# Designing an antibody Fv against a mycobacterial LuxR-family regulator

The starting design is an antibody Fv that sits across helices and neighboring loops of a LuxR-family regulatory protein from Mycobacteriales.

Starting design: VH: QVQLVQSGAEVKKPGASVKVSCKAFGYTFTSSFIHWVRQAPGQGLEWVGWIKPRNGDTNYAQKFQGRVTMTRDTSISTAYMELSRLRSDDTAVYYCARHHGTPPPSAIWGQGTMVTVSS VL: DIQMTQSPSSVSASVGDRVTIACRASESVGNVLNWYQQRPGKAPQLLIYAASNLQSGVPSRFSGSGSGTDFTLTINSLQPEDFATYYCQQLFSDPITFGGGTKLEIK

Target: MSTTLNHLLHRPHAPRPRITAATAALQAPVARPALIRPTLSAREIEVLLRWLHCDSKSAVAADMYLSLGTVNTHLARIRAKYAQVGRAAPTKAALVARAVQDGLISIDEL

All structures and outcomes here are computed, so read every effect on binding as a prediction. H: and L: mark the binder's heavy and light chains, and unprefixed residues belong to the target. Numbering is sequential along each chain and follows no antibody scheme.

On the heavy side, H:Phe33 and H:Trp50 cover target Ala42 and Ile45. In CDR-H2, H:Lys52, H:Arg54 and H:Asn55 meet the loop around Gly103 and Leu104, while H:Asp57 forms a salt bridge with Arg37. CDR-H3 reaches Glu46, Asp63 and Tyr65. On the light side, L:Asn31, L:Tyr49 and L:Asn53 gather around Tyr65, and L:Val32 rests on Arg43. CDR-L3 lays L:Phe92 against the helix carrying His74 and places L:Asp94 beside Ser41 and Ala42.

## Design 1

L:Ser93→Gly ranks about level with the start, which remains the parent sequence, the best so far and the base for the next design. This CDR-L3 serine only grazes Ser41 and Arg77, and glycine still brushes Ser41, so the side chain seems to contribute little.

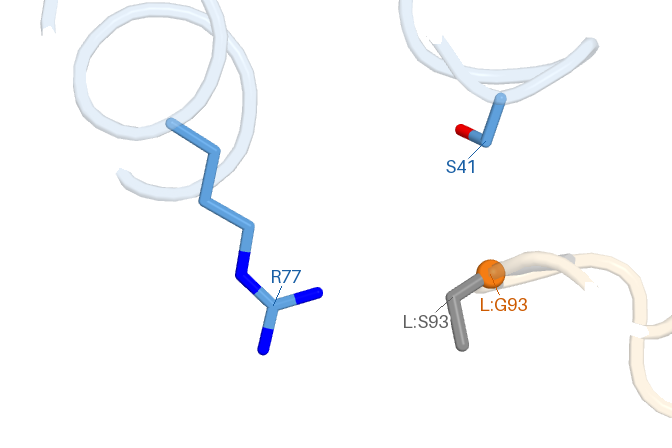
L:Ser93→Gly beside Ser41 and Arg77, with the old side chain gray, the new one orange and target residues blue. Here and below, any dashes link polar atoms that lie close in one sampled model; a bond that most other predictions lack is treated as absent in the text.

## Design 2

H:Phe33→Pro scores far below the parent sequence. The CDR-H1 phenylalanine lies across Ala42, Ile45 and Glu46, and the variant cannot be placed reliably on the target. Proline probably covers too little of that helix, and it may also distort its own loop.

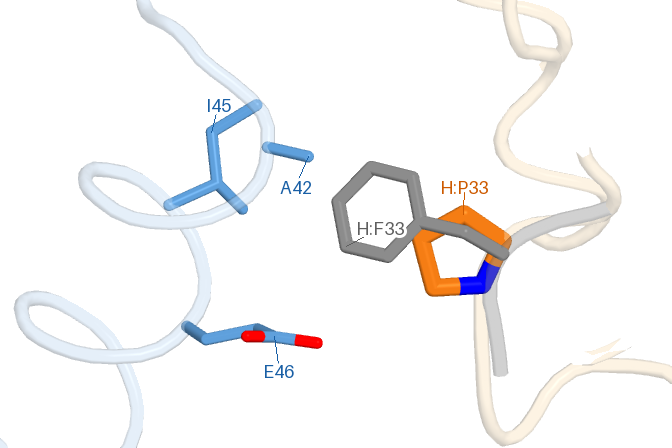
H:Phe33→Pro overlaid on the parent's pose, with target Ala42, Ile45 and Glu46.

## Design 3

L:Asn31→Glu ranks higher and becomes the parent sequence. The CDR-L1 asparagine hydrogen-bonds to the Tyr65 backbone. Glutamate instead lies against Leu66 and Ser67, bonding to the Ser67 backbone and the side chains of Ser67 and Thr70. Its longer reach likely brings the carboxylate, a good acceptor, up to this cluster of hydrogen-bond donors.

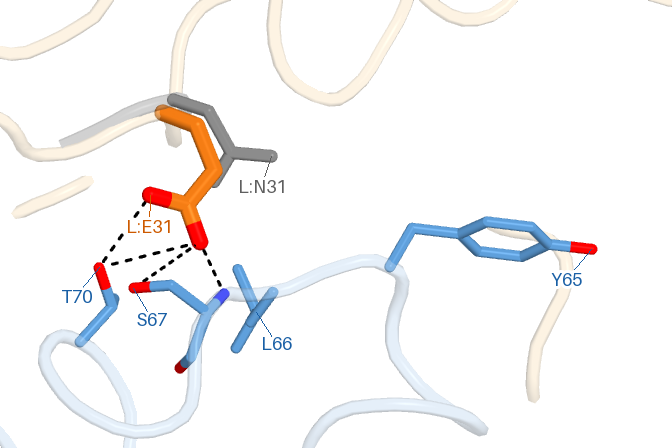
L:Asn31→Glu with target Tyr65, Leu66, Ser67 and Thr70.

## Design 4

H:Lys52→Arg/H:Arg54→Ser/L:Glu31→Asn scores above the parent sequence, and all three substitutions carry forward. H:Arg52 trades lysine's packing against Ile45 and Leu104 for a hydrogen bond to the Leu104 backbone. H:Ser54 gives up a salt bridge with Glu109, and H:Asn55 loses its bond to the Asp102 backbone. L:Asn31 leaves Ser67 and Thr70 and returns to the Tyr65 backbone.

Because the light-chain change undoes a favorable substitution, the gain probably comes from the heavy-chain pair, though their separate shares are unknown.

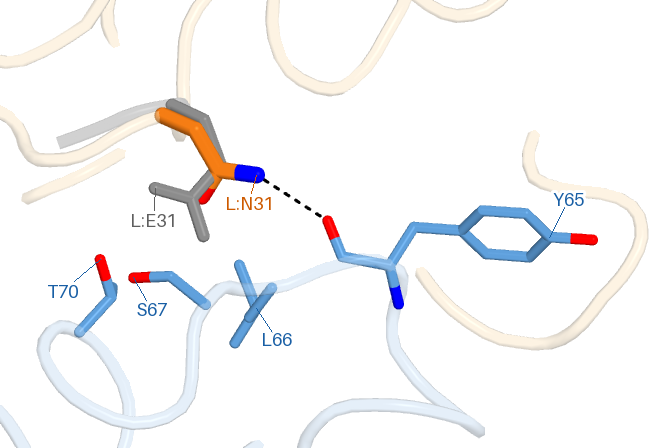
L:Glu31→Asn with target Tyr65, Leu66, Ser67 and Thr70.

## Design 5

With H:Phe33→Tyr/H:Trp50→Met/H:Asn55→Leu, the design ranks far lower and has no dependable pose. Both rings over Ala42 and Ile45 change, one gaining a hydroxyl and the other giving way to a flexible chain. Leucine also lacks the amide of H:Asn55, which bonds to the Gly103 backbone. Any of these could be responsible.

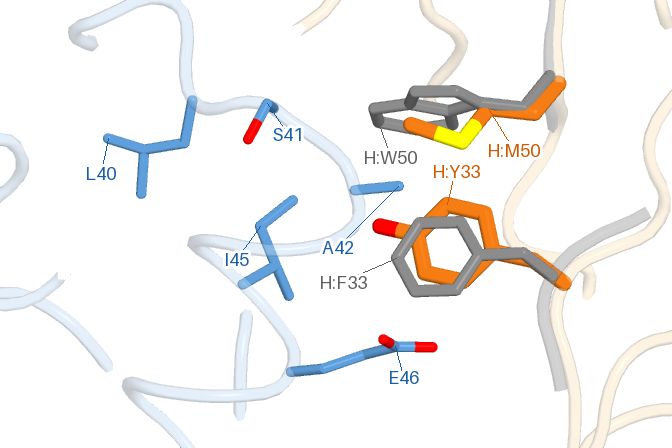
H:Phe33→Tyr/H:Trp50→Met overlaid on the parent's pose, near target Ala42, Ile45 and Glu46.

## Design 6

H:Gly101→Leu/L:Val32→Ile/L:Tyr49→Asp scores below the parent sequence. In CDR-H3, leucine packs against Arg43 and Glu46, which glycine only skims, and L:Ile32 keeps Arg43 while adding Leu66. The framework aspartate, however, loses tyrosine's contact with Tyr65. That loss, or reduced loop flexibility without glycine, may outweigh the added packing.

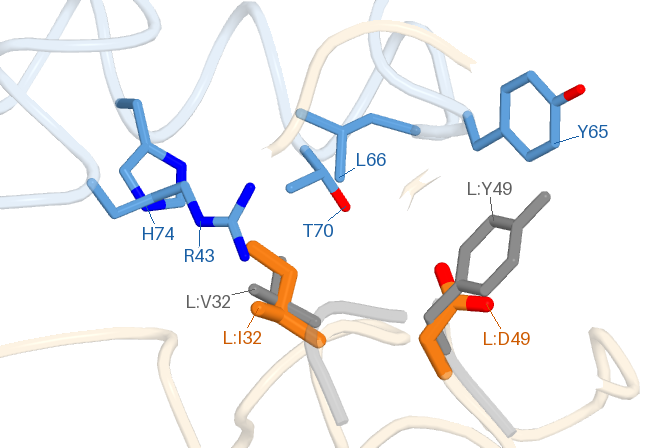
L:Val32→Ile/L:Tyr49→Asp near target Arg43, Tyr65 and Leu66.

## Design 7

H:Arg52→Val ranks far lower. Arginine hydrogen-bonds to the Leu104 backbone, whereas the valine variant yields no trustworthy placement. A short, branched hydrocarbon presumably offers neither the reach nor the donor groups suited to this loop.

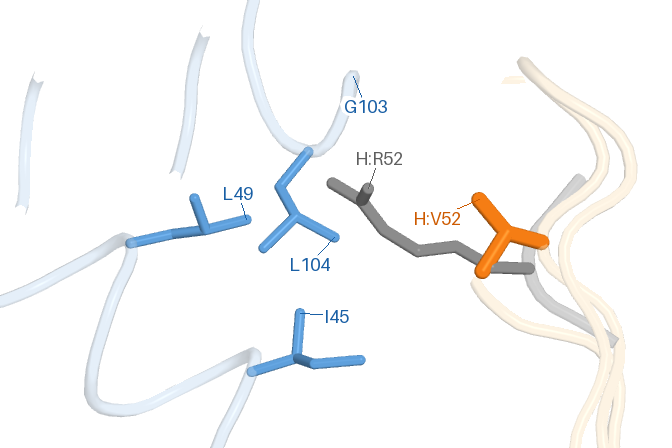
H:Arg52→Val overlaid on the parent's pose, with target Ile45, Leu49, Gly103 and Leu104.

## Design 8

H:Arg52→Leu scores below the parent sequence, though less severely than valine. Leucine makes only glancing contact with Leu104 and cannot replace the hydrogen bond. Its extra length may soften the loss, but hydrophobic bulk appears to be a poor substitute for arginine's polar tip.

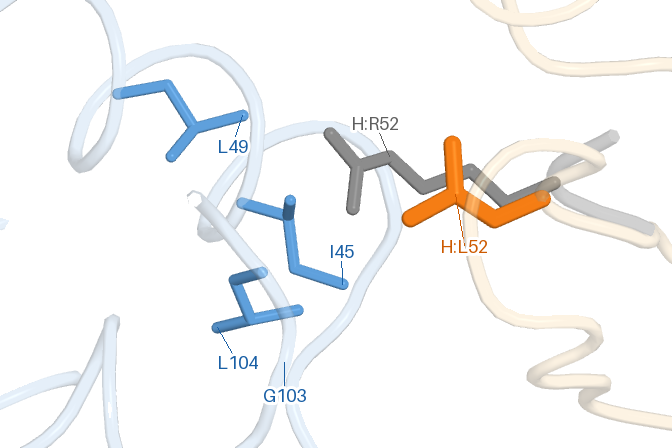
H:Arg52→Leu with target Ile45, Leu49, Gly103 and Leu104.

## Design 9

L:Asn31→Glu, now alongside H:Arg52 and H:Ser54, ranks higher and gives the new parent sequence. Glutamate again exchanges the Tyr65 backbone bond for bonds to the Ser67 backbone and the Ser67 and Thr70 side chains, although L:Phe92 loses its packing against Arg77. The same substitution helps in two heavy-chain backgrounds, which supports this polar network as the reason.

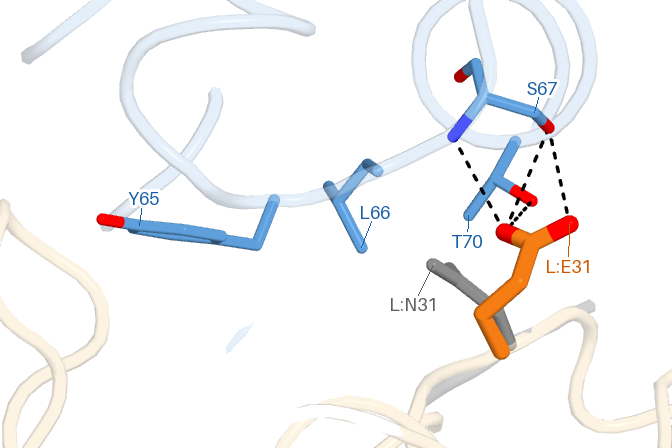
L:Asn31→Glu beside target Tyr65, Leu66, Ser67 and Thr70.

## Design 10

H:Asn55→Trp scores far below the parent sequence. Tryptophan keeps the Gly103 backbone bond and adds packing against Gly103 and Leu104. Nearby, H:Arg52 gains contacts with those same residues but leaves Ile45, which it touches in the parent. The contacts do not readily explain so large a drop, though the ring may disturb the arginine's fit.

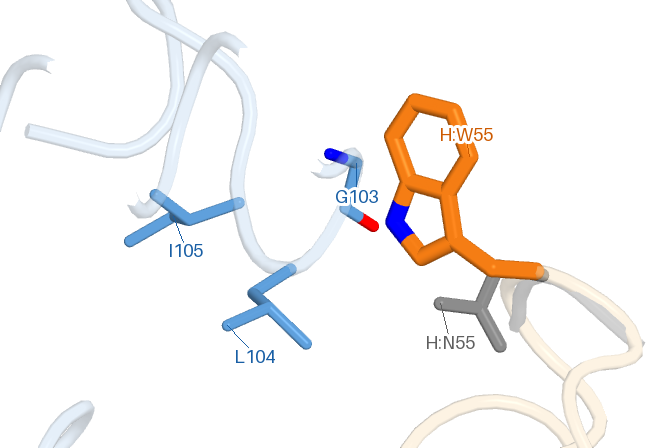
H:Asn55→Trp with target Gly103, Leu104 and Ile105.

## Design 11

The combination H:Phe33→Gly/H:Pro105→Gly/L:Leu91→Ile ranks far lower. The glycines lose phenylalanine's hold on Ala42, Ile45 and Glu46 and proline's on Tyr65, while either residue at L:91 just brushes Arg43. The Fv shifts, losing its bonds to the Gly103 and Leu104 backbones and the contact of H:Pro103 with Asp63. Removing the aromatic ring is a plausible cause given Design 2, but is not isolated here.

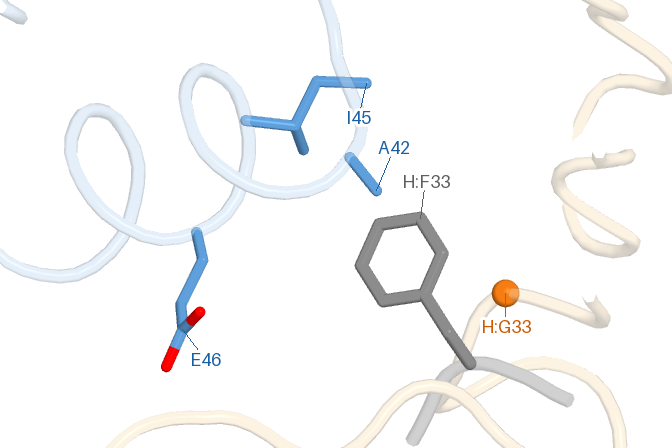
H:Phe33→Gly with target Ala42, Ile45 and Glu46.

## Design 12

H:Trp50→Arg/H:Asp57→Glu/H:Pro103→Ala scores far below the parent sequence, and its placement is uncertain. The original residues cover Ala42 and Ile45, pair with Arg37 and rest on Asp63, respectively. Putting a charge over the nonpolar patch may be costly, although the longer acid or the missing proline could also matter.

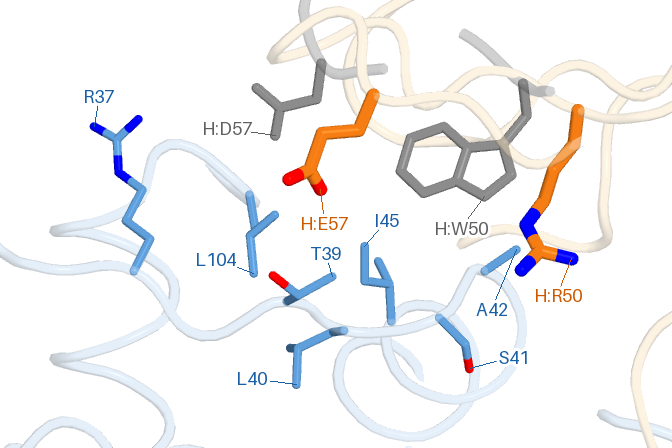
H:Trp50→Arg/H:Asp57→Glu near target Arg37, Ala42 and Ile45.

## Design 13

With H:Arg52→Ile/H:Pro103→Glu/L:Gly30→Asn, the Fv ranks far lower. Isoleucine retains Ile45 but loses the Leu104 backbone bond. H:Glu103 hardly engages Asp63, where proline packed, and may be repelled by it. L:Asn30 gains a hydrogen bond to Thr70, while L:Glu31 moves its packing from Ser67 to Thr70 and the L:Phe92 backbone bond switches from His74 to Arg77. The drop fits the other nonpolar substitutions at H:52, but cannot be assigned to that position alone.

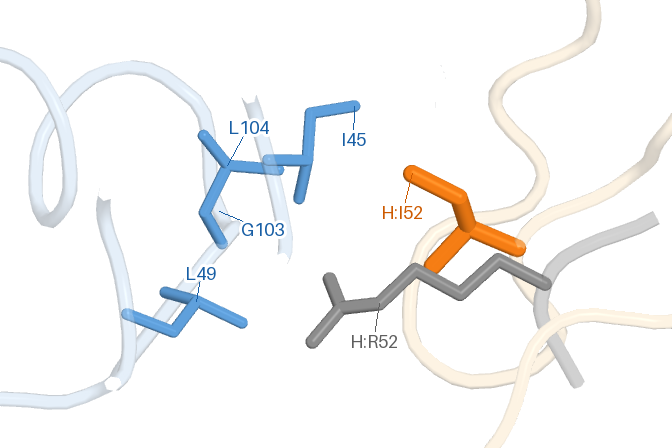
H:Arg52→Ile with target Ile45, Leu49, Gly103 and Leu104.

## Design 14

H:Asp57→Asn/L:Glu31→Thr/L:Ala50→Val scores far below the parent sequence. Neutral H:Asn57 loses the Arg37 salt bridge, and the shorter L:Thr31 loses the bonds to Ser67 and Thr70. L:Val50 gains packing against Tyr65, H:Pro103 picks up Met64, and H:Arg52 shifts its packing from Ile45 to Leu104. These gains apparently cannot make up for removing two well-placed carboxylates.

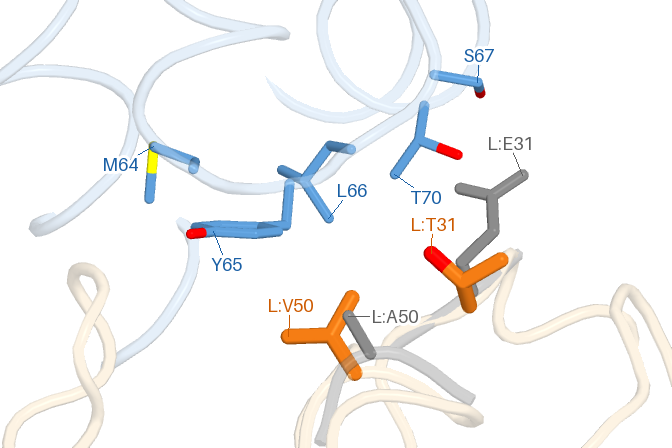
L:Glu31→Thr/L:Ala50→Val near target Met64, Tyr65, Ser67 and Thr70.

## Design 15

L:Asp94→Leu ranks far lower, with no convincing pose. The CDR-L3 aspartate sits against Ser41 and hydrogen-bonds to the Ala42 backbone at the start of a helix. Exposed backbone NH groups at such sites often suit a carboxylate, and leucine would likely leave them without a partner.

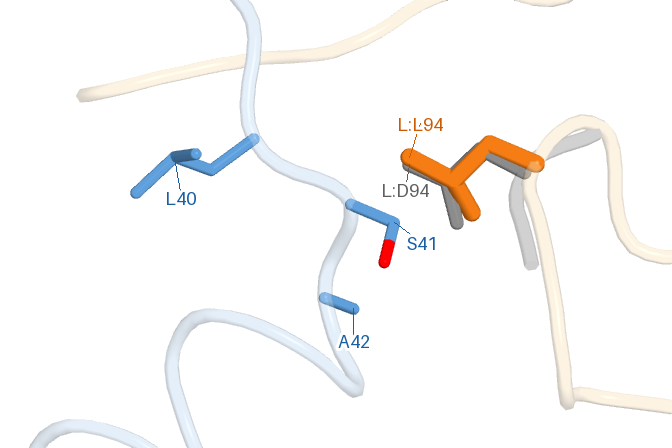
L:Asp94→Leu overlaid on the parent's pose, with target Leu40, Ser41 and Ala42.

## Design 16

L:Glu31→Ser scores far below the parent sequence. The bonds to Ser67 and Thr70 disappear, serine finds no lasting contact, and the pose moves. Polarity alone seems insufficient here, since serine, threonine and asparagine all lack glutamate's reach and charge.

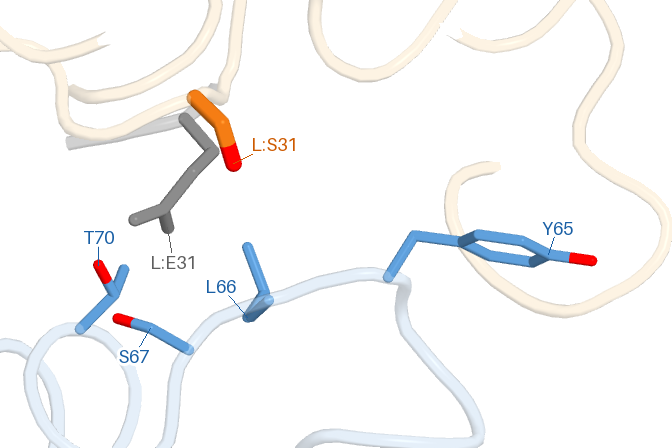
L:Glu31→Ser with target Tyr65, Leu66, Ser67 and Thr70.

## What the predictions favor

Design 9 is the best overall, ranking far above the start with a confidently predicted interface. It carries H:Lys52→Arg/H:Arg54→Ser/L:Asn31→Glu.

Final design: VH: QVQLVQSGAEVKKPGASVKVSCKAFGYTFTSSFIHWVRQAPGQGLEWVGWIRPSNGDTNYAQKFQGRVTMTRDTSISTAYMELSRLRSDDTAVYYCARHHGTPPPSAIWGQGTMVTVSS VL: DIQMTQSPSSVSASVGDRVTIACRASESVGEVLNWYQQRPGKAPQLLIYAASNLQSGVPSRFSGSGSGTDFTLTINSLQPEDFATYYCQQLFSDPITFGGGTKLEIK

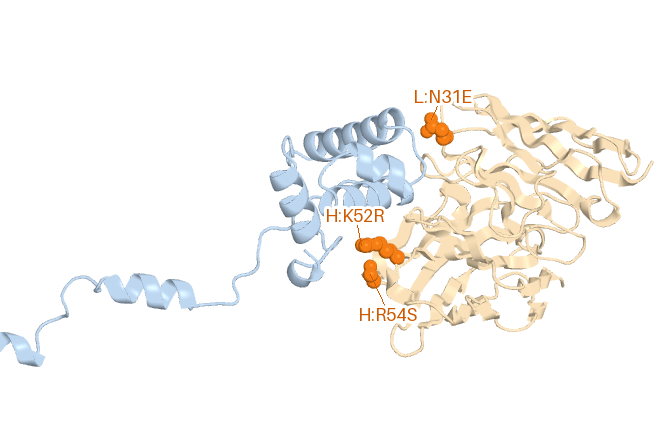
The final complex, with the target pale blue, the binder pale orange and side chains that differ from the start as orange spheres.

The predictions favor aromatic cover over target Ala42 and Ile45, supplied by H:Phe33 and H:Trp50, though the tryptophan is changed only in combinations. Further packing comes from H:Pro103 on Asp63, H:Pro105 and L:Tyr49 on Tyr65, L:Val32 on Arg43, and L:Phe92 on Thr73 and His74. The H:Gly101 backbone bonds to Glu46.

Around that packing, they favor polar side chains that reach specific partners: glutamate at L:31 for Ser67 and Thr70, aspartate at L:94 for the Ala42 backbone, and arginine at H:52 with asparagine at H:55 for the Leu104 and Gly103 backbones. The salt bridge from H:Asp57 to Arg37 also looks worth keeping, though it is never tested alone. The Glu109 salt bridge and the L:Ser93 side chain appear dispensable.

The predictions disfavor stripping away the aromatic rings, shortening L:Glu31, placing aliphatic residues at H:52 or L:94, and putting a bulky ring at H:55. On this target, extra packing does not reliably improve predicted binding, so the safer course is to keep the aromatic cover and the hydrogen bonds around it.